Target, protein spackle: MKKFIFATIFALASCAAQPAMAGYDKDLCEWSMTADQTEVETQIEADIMNIVKRDRPEMKAEVQKQLKSGGVMQYNYVLYCDKNFNNKNIIAEVVGE

Starting antibody Fv: VH: QVQLVQSGAEVKKPGSSVKVSCEASGVILNNNAISWVRQAPGQGLEWMGGIDPIYGTANYAQKFQGRVTITADGLTSTVYMELSRLRSEDTAVYFCARALHLVVEGHYIILIWGQGTMVTVSA VL: DIQMTQSPSSLSASVGDRVTITCRASQSISSGLNWYQQKPGKAPSLLIFSASRLRSGVPSRFSGSGSGTDFTLTISSLQPEDFATYYCQQSYSYPWTFGQGTKVEIK

Co-folded model of the target and the binder:
Amino acid sequence: MKKFIFATIFALASCAAQPAMAGYDKDLCEWSMTADQTEVETQIEADIMNIVKRDRPEMKAEVQKQLKSGGVMQYNYVLYCDKNFNNKNIIAEVVGE
Amino acid sequence: QVQLVQSGAEVKKPGSSVKVSCEASGVILNNNAISWVRQAPGQGLEWMGGIDPIYGTANYAQKFQGRVTITADGLTSTVYMELSRLRSEDTAVYFCARALHLVVEGHYIILIWGQGTMVTVSA
Amino acid sequence: DIQMTQSPSSLSASVGDRVTITCRASQSISSGLNWYQQKPGKAPSLLIFSASRLRSGVPSRFSGSGSGTDFTLTISSLQPEDFATYYCQQSYSYPWTFGQGTKVEIK
Repeated sequence: MKKFIFATIFALASCAAQPAMAGYDKDLCEWSMTADQTEVETQIEADIMNIVKRDRPEMKAEVQKQLKSGGVMQYNYVLYCDKNFNNKNIIAEVVGE
Repeated sequence: QVQLVQSGAEVKKPGSSVKVSCEASGVILNNNAISWVRQAPGQGLEWMGGIDPIYGTANYAQKFQGRVTITADGLTSTVYMELSRLRSEDTAVYFCARALHLVVEGHYIILIWGQGTMVTVSA
Repeated sequence: DIQMTQSPSSLSASVGDRVTITCRASQSISSGLNWYQQKPGKAPSLLIFSASRLRSGVPSRFSGSGSGTDFTLTISSLQPEDFATYYCQQSYSYPWTFGQGTKVEIK
């Protein structure tokens, strides 16, 4: 059912009952490595901010600051290619916890 | 590696309709919208409308409201634009284009463009 | 609807010139302003988004500025490949609208 609508859940992080925002998917992983870099960067920003809004909304400003200063391409593998991806770990990684 | 491939050029008579297809290959993301933008020969760009290809929600420019219908088939990753009651001033290149939602900034960017479809309306 | 007014409608310039194109929105669009380049016979290509952010791969001679209603695209040292038509476009609110375009020609 949800396997073919994998990007939908990531874009709708404001929906309280949604599962993990990102995670391993073979097609997403290949896309993240080969697509237009601006496209990938905008999706990484969206996915991380959706996870922040769901899991740690108090960290919104700090996460935005870190993403602006450090860039976002460093997160493409962990978001889309890491089979052990865990949404809670990405916020800690961004803010240096 | 997302590509948008449009159907071929069309020659139409005034009063008829045209339906242009736009097939997306690669990964389709929910922060996307497919827009249709046209350009008459020697003229500027004109936004016609757009659709979320997964949910089928469409928005249209007022100039085209009632004449344009944009639909999506999520199973084939194809978006269609149909323009009815064609007139000679509808002669243009019609582009489909992938717009990405910048969730934090609250607007869209048009990033990936199809190759364009020439539609010629003549008697 | 939000009207986008570009100026000038065309300009002639030499390689190495500094080129400035302005875009004015009929009401505030915050930073929801994008710039596109189009060469003859080609689809448009995104240059700058959110008023001032360069698309990855766009040369640093391109820059954008502005917020609210007044926006500027600057090419600091025009190159031969920059002779094209430039469009501003707002995506702050529906319907999205383009400026009329600015054609940059060889002097």

The site centres on a largely helical stretch of the target where acidic Asp36, Glu39, Glu41 and Glu45 lie among Gln37, Thr38, Thr42 and Gln43. It extends to Met49, Gln64, Leu67 and Lys68, and to hydrophobic residues near the N-terminus.

All structures and binding outcomes here are computed, and none has been tested experimentally. Binder residues are marked heavy or light and numbered sequentially along each chain. Each trial is compared with the reference, the best design up to that point.

## Trial 1: Heavy 29, 32 and 111

In this binder, mutating heavy leucine 29 to serine, asparagine 32 to leucine and leucine 111 to serine reduces predicted binding. Neither the starting design nor the variant can be placed reliably on the target, so contacts cannot explain the loss.

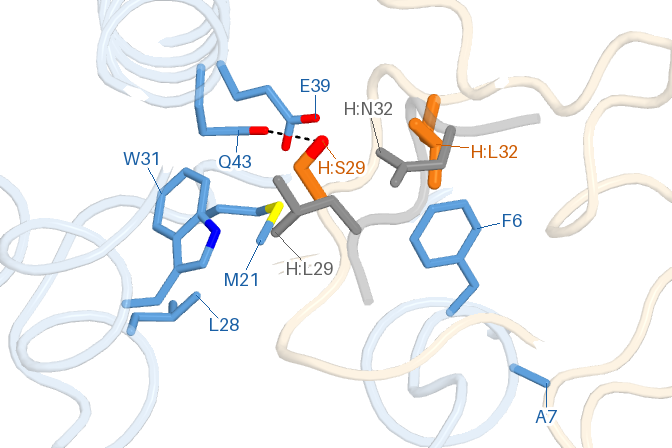
Heavy leucine 29 to serine and asparagine 32 to leucine, with old side chains gray, new ones orange, and target residues, including Trp31 and Gln43, blue. Here and below, any dashes link polar atoms that lie close in one sampled model; the description keeps to bonds found in a majority of the models.

## Trial 2: Heavy 54 and 103, light 55

Changing heavy isoleucine 54 to valine, heavy valine 103 to leucine and light arginine 55 to glutamine leaves a weaker predicted binder. Giving up a positive charge may be unhelpful against an acidic site, but the docking is too uncertain to say.

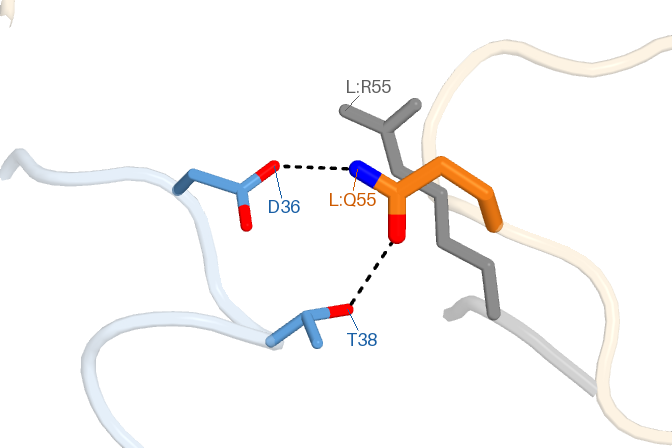
Light arginine 55 to glutamine, with target Asp36 and Thr38.

## Trial 3: Heavy 27, 31 and 100

Mutating heavy valine 27 to aspartate, asparagine 31 to isoleucine and leucine 100 to glutamate pushes modelled binding downward. Acids replace two hydrophobic side chains, though without a dependable pose any repulsion from the target is conjecture.

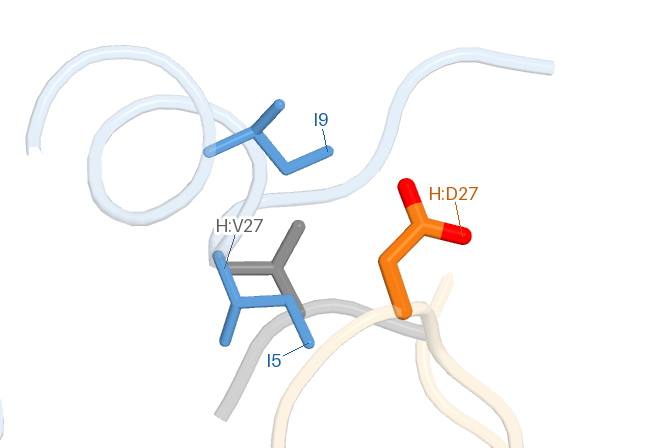
Heavy valine 27 to aspartate, with target Ile5 and Ile9 and the old binder overlaid on the new pose.

## Trial 4: Heavy 30 and 100, light 53

Here, heavy asparagine 30 to valine, heavy leucine 100 to phenylalanine and light arginine 53 to tyrosine lower predicted binding. The binding mode remains unresolved and offers no explanation. The starting design is still the reference.

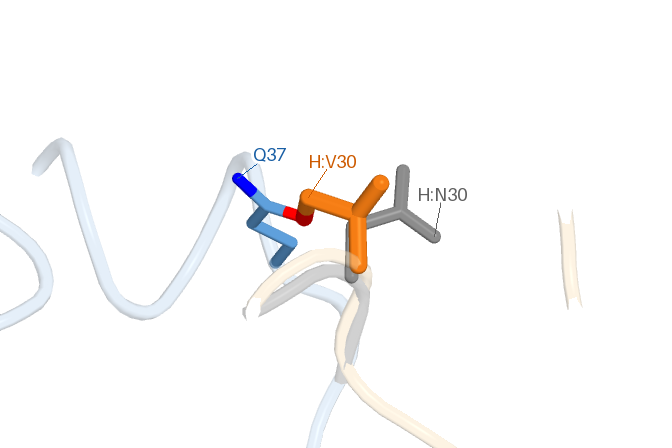
Heavy asparagine 30 to valine, with target Gln37 and the old binder overlaid on the new pose.

## Trial 5: Heavy 32, 53 and 106

Changing heavy asparagine 32 to aspartate, proline 53 to tryptophan and glycine 106 to glutamate makes a stronger predicted binder. A credible pose emerges. Heavy Trp53 in CDR-H2 rests against target Phe10, heavy Glu106 in CDR-H3 grazes target Gln64, and heavy Asp32 has no consistent partner. Aromatic packing may help seat the antibody, but no mutation is tested alone. All three carry forward.

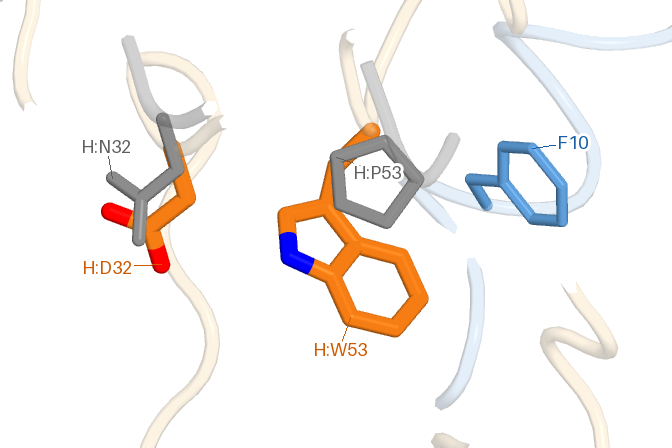
Heavy proline 53 to tryptophan and asparagine 32 to aspartate, with target Phe10 and the old binder overlaid on the new pose.

## Trial 6: Heavy 55 and 105

Mutating heavy tyrosine 55 to phenylalanine and glutamate 105 to isoleucine moves expected binding down. In the reference, heavy Tyr55 makes no lasting contact and heavy Glu105 sits near the like charge of target Glu45. Removing that repulsion looks helpful, yet the pose becomes uncertain. The contacts do not account for this result.

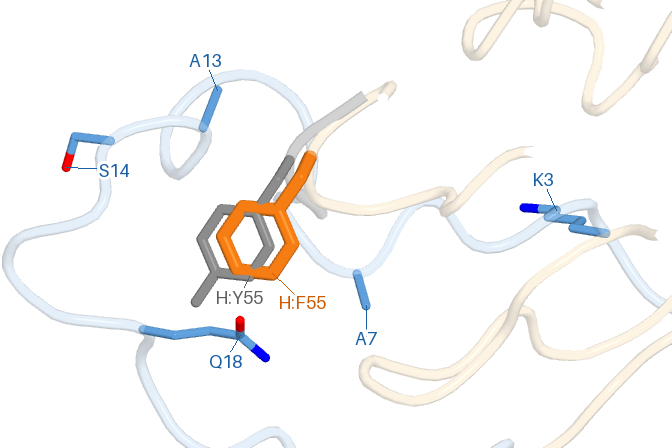
Heavy tyrosine 55 to phenylalanine, with target Ala13, Ser14 and Gln18.

## Trial 7: Heavy 51, 104 and 106

In this binder, heavy isoleucine 51 to leucine, valine 104 to proline and glutamate 106 to aspartate sharply reduce predicted binding. Of the original residues, only heavy Val104 is well engaged, nestling against target Glu45, Met49, Leu67 and Lys68. Proline restricts the backbone and removes its amide hydrogen, which could distort CDR-H3 and explain why the variant has no clear placement.

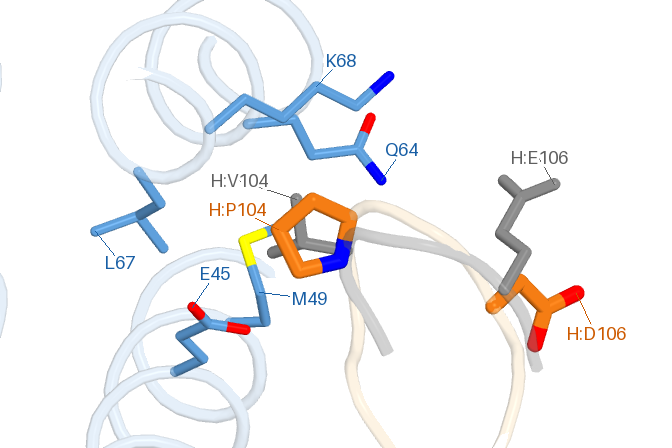
Heavy valine 104 to proline and glutamate 106 to aspartate, overlaid on the reference pose, with target Glu45, Met49 and Gln64.

## Trial 8: Heavy 29, 30 and 111

Changing heavy leucine 29 to serine, asparagine 30 to arginine and leucine 111 to serine leaves a far weaker predicted binder. In the reference, heavy Leu29 lies against target Trp31 and Gln43, heavy Asn30 hydrogen-bonds to that glutamine, and heavy Leu111 covers target Asp36, Thr38 and Glu39. The variant docks unreliably, perhaps because serine is too small and polar to replace either leucine.

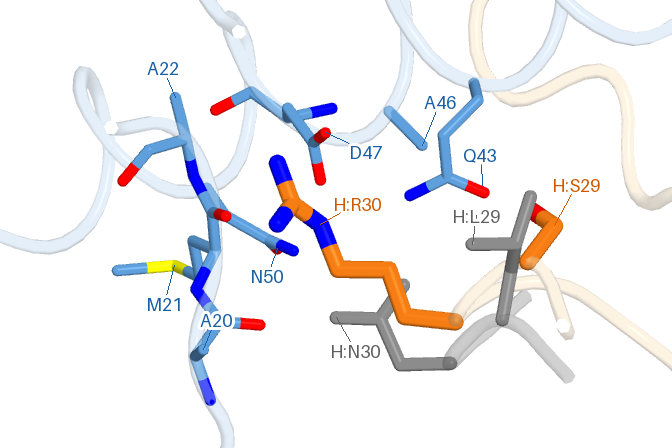
Heavy asparagine 30 to arginine and leucine 29 to serine, overlaid on the reference pose, with target Gln43, Ala46 and Asp47.

## Trial 9: Heavy 29 and 101, light 49

Mutating heavy leucine 29 to tyrosine, heavy histidine 101 to lysine and light phenylalanine 49 to lysine pushes computed binding upward. Light position 49, in the framework, trades packing against target Thr38 for a salt bridge with target Glu41. Heavy Tyr29 keeps target Gln43 and meets Leu28 in place of Trp31, while heavy Lys101 just brushes target Thr42.

The pose shifts, and light Ser56 exchanges a backbone hydrogen bond with target Thr38 for a hydrogen bond to Glu41. Better charge matching plausibly contributes, though the credit cannot be divided. This variant becomes the reference.

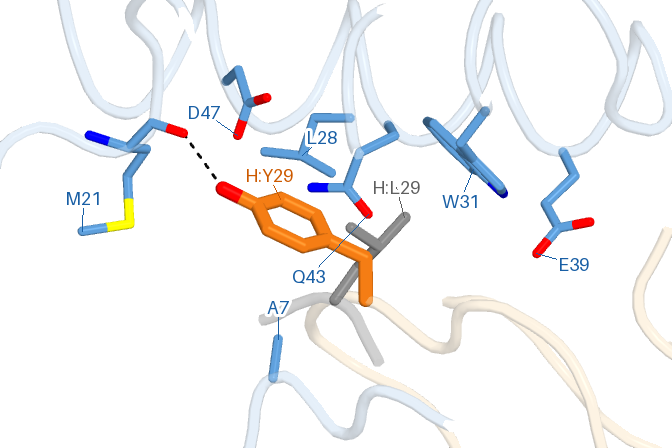
Heavy leucine 29 to tyrosine, with target Leu28, Trp31 and Gln43.

## Trial 10: Heavy 29, 104 and 111

Here, heavy tyrosine 29 to glycine, valine 104 to alanine and leucine 111 to tyrosine greatly reduce modelled binding. Heavy Gly29 loses hold of the target. Heavy Ala104 gains a backbone hydrogen bond to target Gln64, but its packing shrinks to Met49. Heavy Tyr111 keeps the leucine's contacts and adds a hydrogen bond to target Glu39.

As the binder moves, heavy Glu105 reaches target Lys68, but heavy Val27 leaves target Trp31 and light Ser56 leaves target Glu41. The new bonds apparently cannot repay the lost packing.

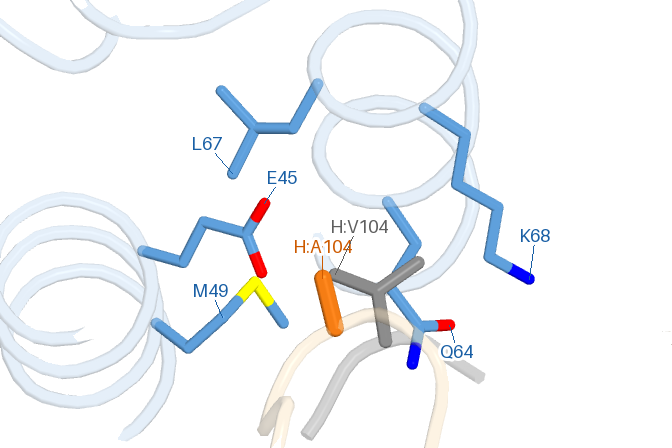
Heavy valine 104 to alanine, with target Met49, Gln64, Leu67 and Lys68.

## Trial 11: Heavy 111, light 49 and 55

Changing heavy leucine 111 to serine, light lysine 49 to phenylalanine and light arginine 55 to glutamine yields a weaker predicted binder. Salt bridges from light Lys49 to target Glu41 and from light Arg55 to target Asp36 disappear, and the altered pose also separates light Arg53 from target Glu45. Light Phe49 returns to target Thr38, which heavy Ser111 scarcely reaches. New backbone hydrogen bonds from heavy Val103 and Val104 to target Glu45 seem insufficient compensation.

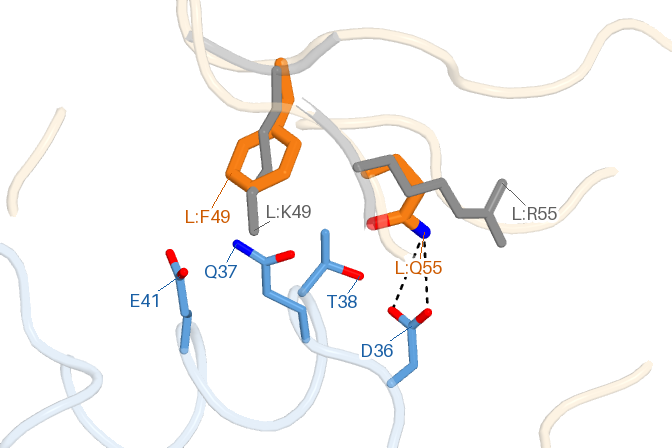
Light arginine 55 to glutamine and lysine 49 to phenylalanine, with target Asp36, Thr38 and Glu41 and the old binder overlaid on the new pose.

## Trial 12: Heavy 30 and 100

Mutating heavy asparagine 30 to methionine and leucine 100 to threonine drives expected binding steeply down. Heavy Asn30 has no stable partner in this reference, whereas heavy Leu100 lies across target Glu39 and Thr42. The shorter, more polar threonine may fail to cover that part of the helix, although the variant gives no trustworthy pose to check.

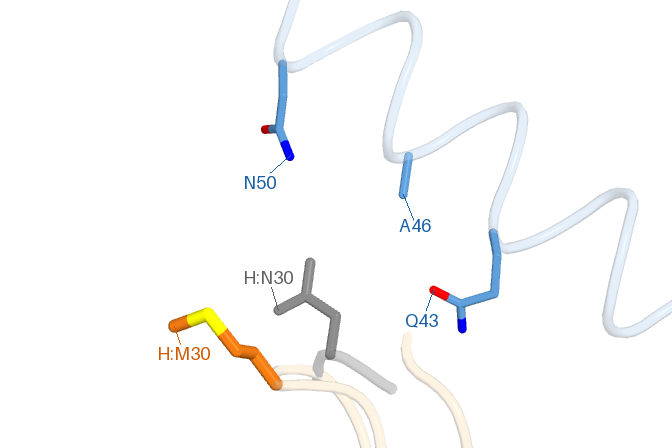
Heavy asparagine 30 to methionine, with target Gln43, Ala46 and Asn50.

## Trial 13: Heavy 102 and 111, light 55

In this binder, heavy leucine 102 to tyrosine, heavy leucine 111 to phenylalanine and light arginine 55 to leucine cut predicted binding severely. In the reference, heavy Leu102 meets target Thr42 and heavy Leu111 meets target Thr38 and Glu39. Rings might crowd these spots, and leucine cannot reproduce light Arg55's salt bridge to target Asp36 or hydrogen bond to Thr38. Either effect could explain the variant's poorly defined docking.

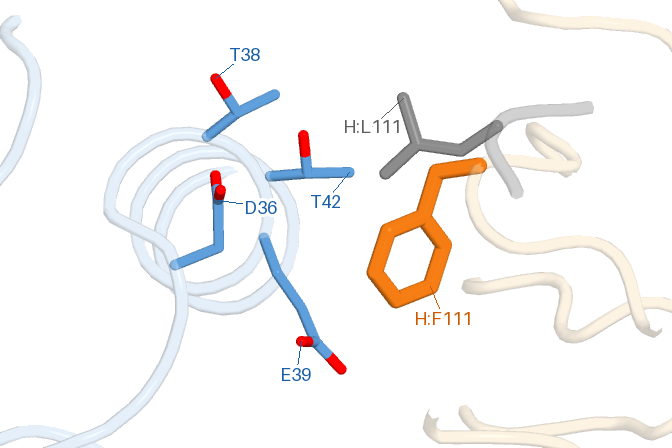
Heavy leucine 111 to phenylalanine, with target Asp36, Thr38, Glu39 and Thr42.

## Trial 14: Heavy 29 and 53

Changing heavy tyrosine 29 to phenylalanine and tryptophan 53 to isoleucine leaves the binder weaker in the model. In a shifted pose, heavy Phe29 retains target Gln43 and swaps Leu28 for Trp31. Heavy Ile53 loses the tryptophan's contacts with target Phe6 and Phe10. That lost aromatic packing is a likely cost, but the missing tyrosine hydroxyl may also matter.

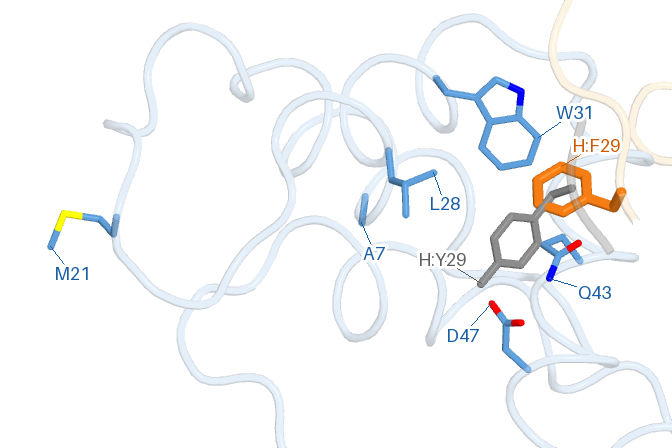
Heavy tyrosine 29 to phenylalanine, with target Leu28, Trp31 and Gln43.

## Trial 15: Heavy 98, 100 and 111

Mutating heavy arginine 98 to histidine, leucine 100 to arginine and leucine 111 to isoleucine pushes computed binding far downward. Heavy Arg98 forms a salt bridge with target Glu39 that the shorter, mostly neutral histidine is unlikely to keep. Both leucines also lean on that glutamate. The variant has no settled pose, suggesting that a positive charge at heavy 100 cannot make up for disturbing this arrangement.

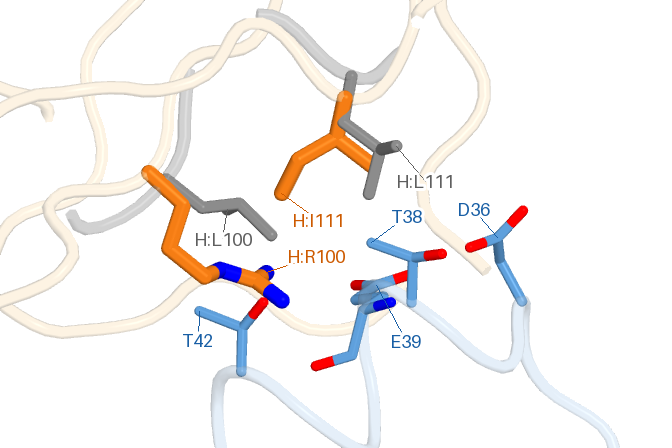
Heavy leucine 100 to arginine and leucine 111 to isoleucine, overlaid on the reference pose, with target Thr38, Glu39 and Thr42.

## Trial 16: Heavy 104, light 49 and 56

Here, heavy valine 104 to glycine, light lysine 49 to arginine and light serine 56 to valine strongly reduce predicted binding. Glycine has no side chain to set against target Met49 and Leu67, and valine lacks the hydroxyl of light Ser56, a residue that hydrogen-bonds to target Gln37 and Glu41. Arginine preserves the charge at light 49 but alters its shape. With the variant's placement uncertain, these remain possible causes.

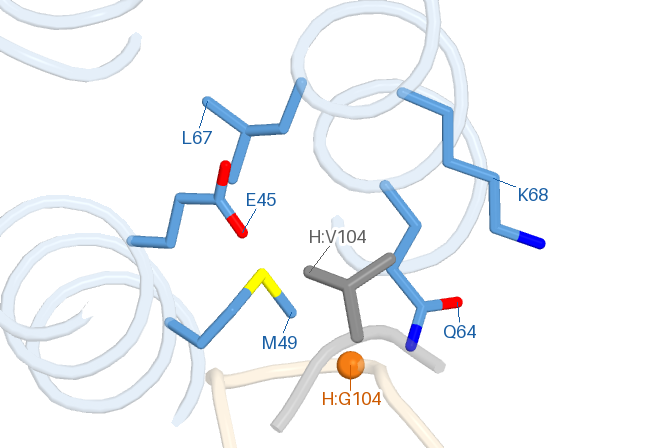
Heavy valine 104 to glycine, overlaid on the reference pose, with target Met49, Gln64, Leu67 and Lys68.

## Trial 17: Heavy 108, light 53

Changing heavy tyrosine 108 to tryptophan and light arginine 53 to aspartate gives a stronger predicted binder. Neither new residue contacts the target consistently. Light Arg53's salt bridge to target Glu45 is lost, as is light Ser56's hydrogen bond to target Glu41.

In the adjusted pose, however, heavy Val103 and Val104 close against target Glu45, and light Lys49 against target Thr38. The benefit may therefore be indirect, through how the antibody sits. Both mutations are kept.

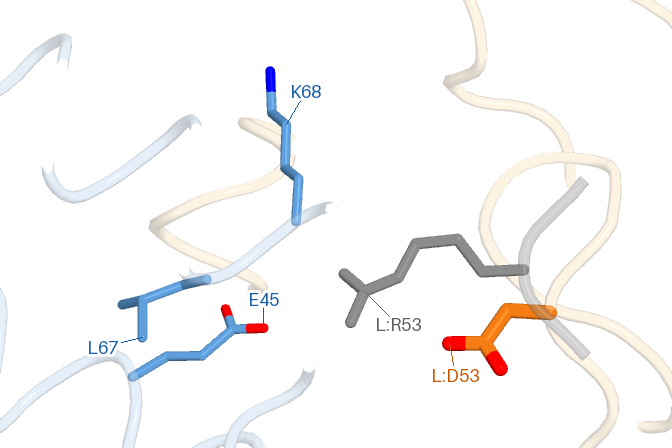
Light arginine 53 to aspartate, with target Glu45, Leu67 and Lys68.

## The resulting design

The best design overall combines trials 5, 9 and 17: VH: QVQLVQSGAEVKKPGSSVKVSCEASGVIYNNDAISWVRQAPGQGLEWMGGIDWIYGTANYAQKFQGRVTITADGLTSTVYMELSRLRSEDTAVYFCARALKLVVEEHWIILIWGQGTMVTVSA VL: DIQMTQSPSSLSASVGDRVTITCRASQSISSGLNWYQQKPGKAPSLLIKSASDLRSGVPSRFSGSGSGTDFTLTISSLQPEDFATYYCQQSYSYPWTFGQGTKVEIK

It carries heavy Tyr29, Asp32, Trp53, Lys101, Glu106 and Trp108, with light Lys49 and Asp53. It is predicted to bind far better than the start, with moderate confidence in the interface.

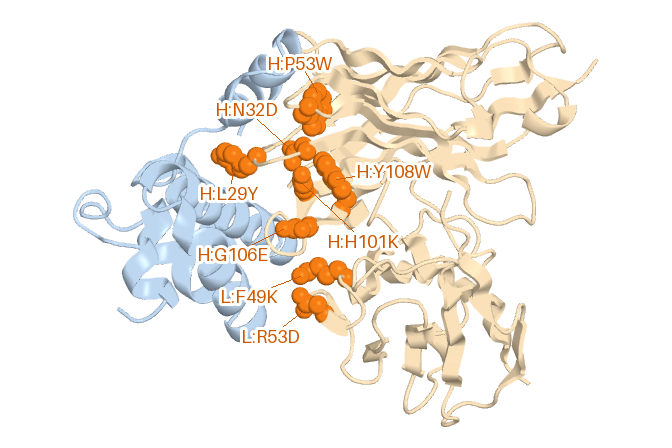
The whole final complex, with the target pale blue, the binder pale orange and side chains that differ from the start as orange spheres.

## What this target wants

The predictions favor an aliphatic CDR-H3 along the target helix: heavy Leu111 on target Thr38 and Glu39, heavy Leu100 and Leu102 around target Thr42, and heavy Val103 and Val104 on target Glu45 and Met49. Both valines also bond to that glutamate through the backbone, and heavy Val104 reaches target Gln64, Leu67 and Lys68.

Around this core, they favor well-placed positive charges: heavy Arg98 for target Glu39, light Lys49 for target Glu41 and light Arg55 for target Asp36. Hydrogen bonds join light Ser56 to target Gln37 and heavy Glu106 to target Gln64. The salt bridge from light 53 appears dispensable.

Heavy Val27 and Tyr29 add packing against target Phe4 and Gln43, respectively. Heavy Trp53 looks worth retaining, although its aromatic contacts are not evident in the final interface.

Because every trial combines mutations, these preferences are inferences. On that footing, the predictions argue against shrinking heavy 29 or 104, putting proline at heavy 104, replacing the CDR-H3 leucines with polar or aromatic residues, and removing the charges that meet target Asp36, Glu39 and Glu41.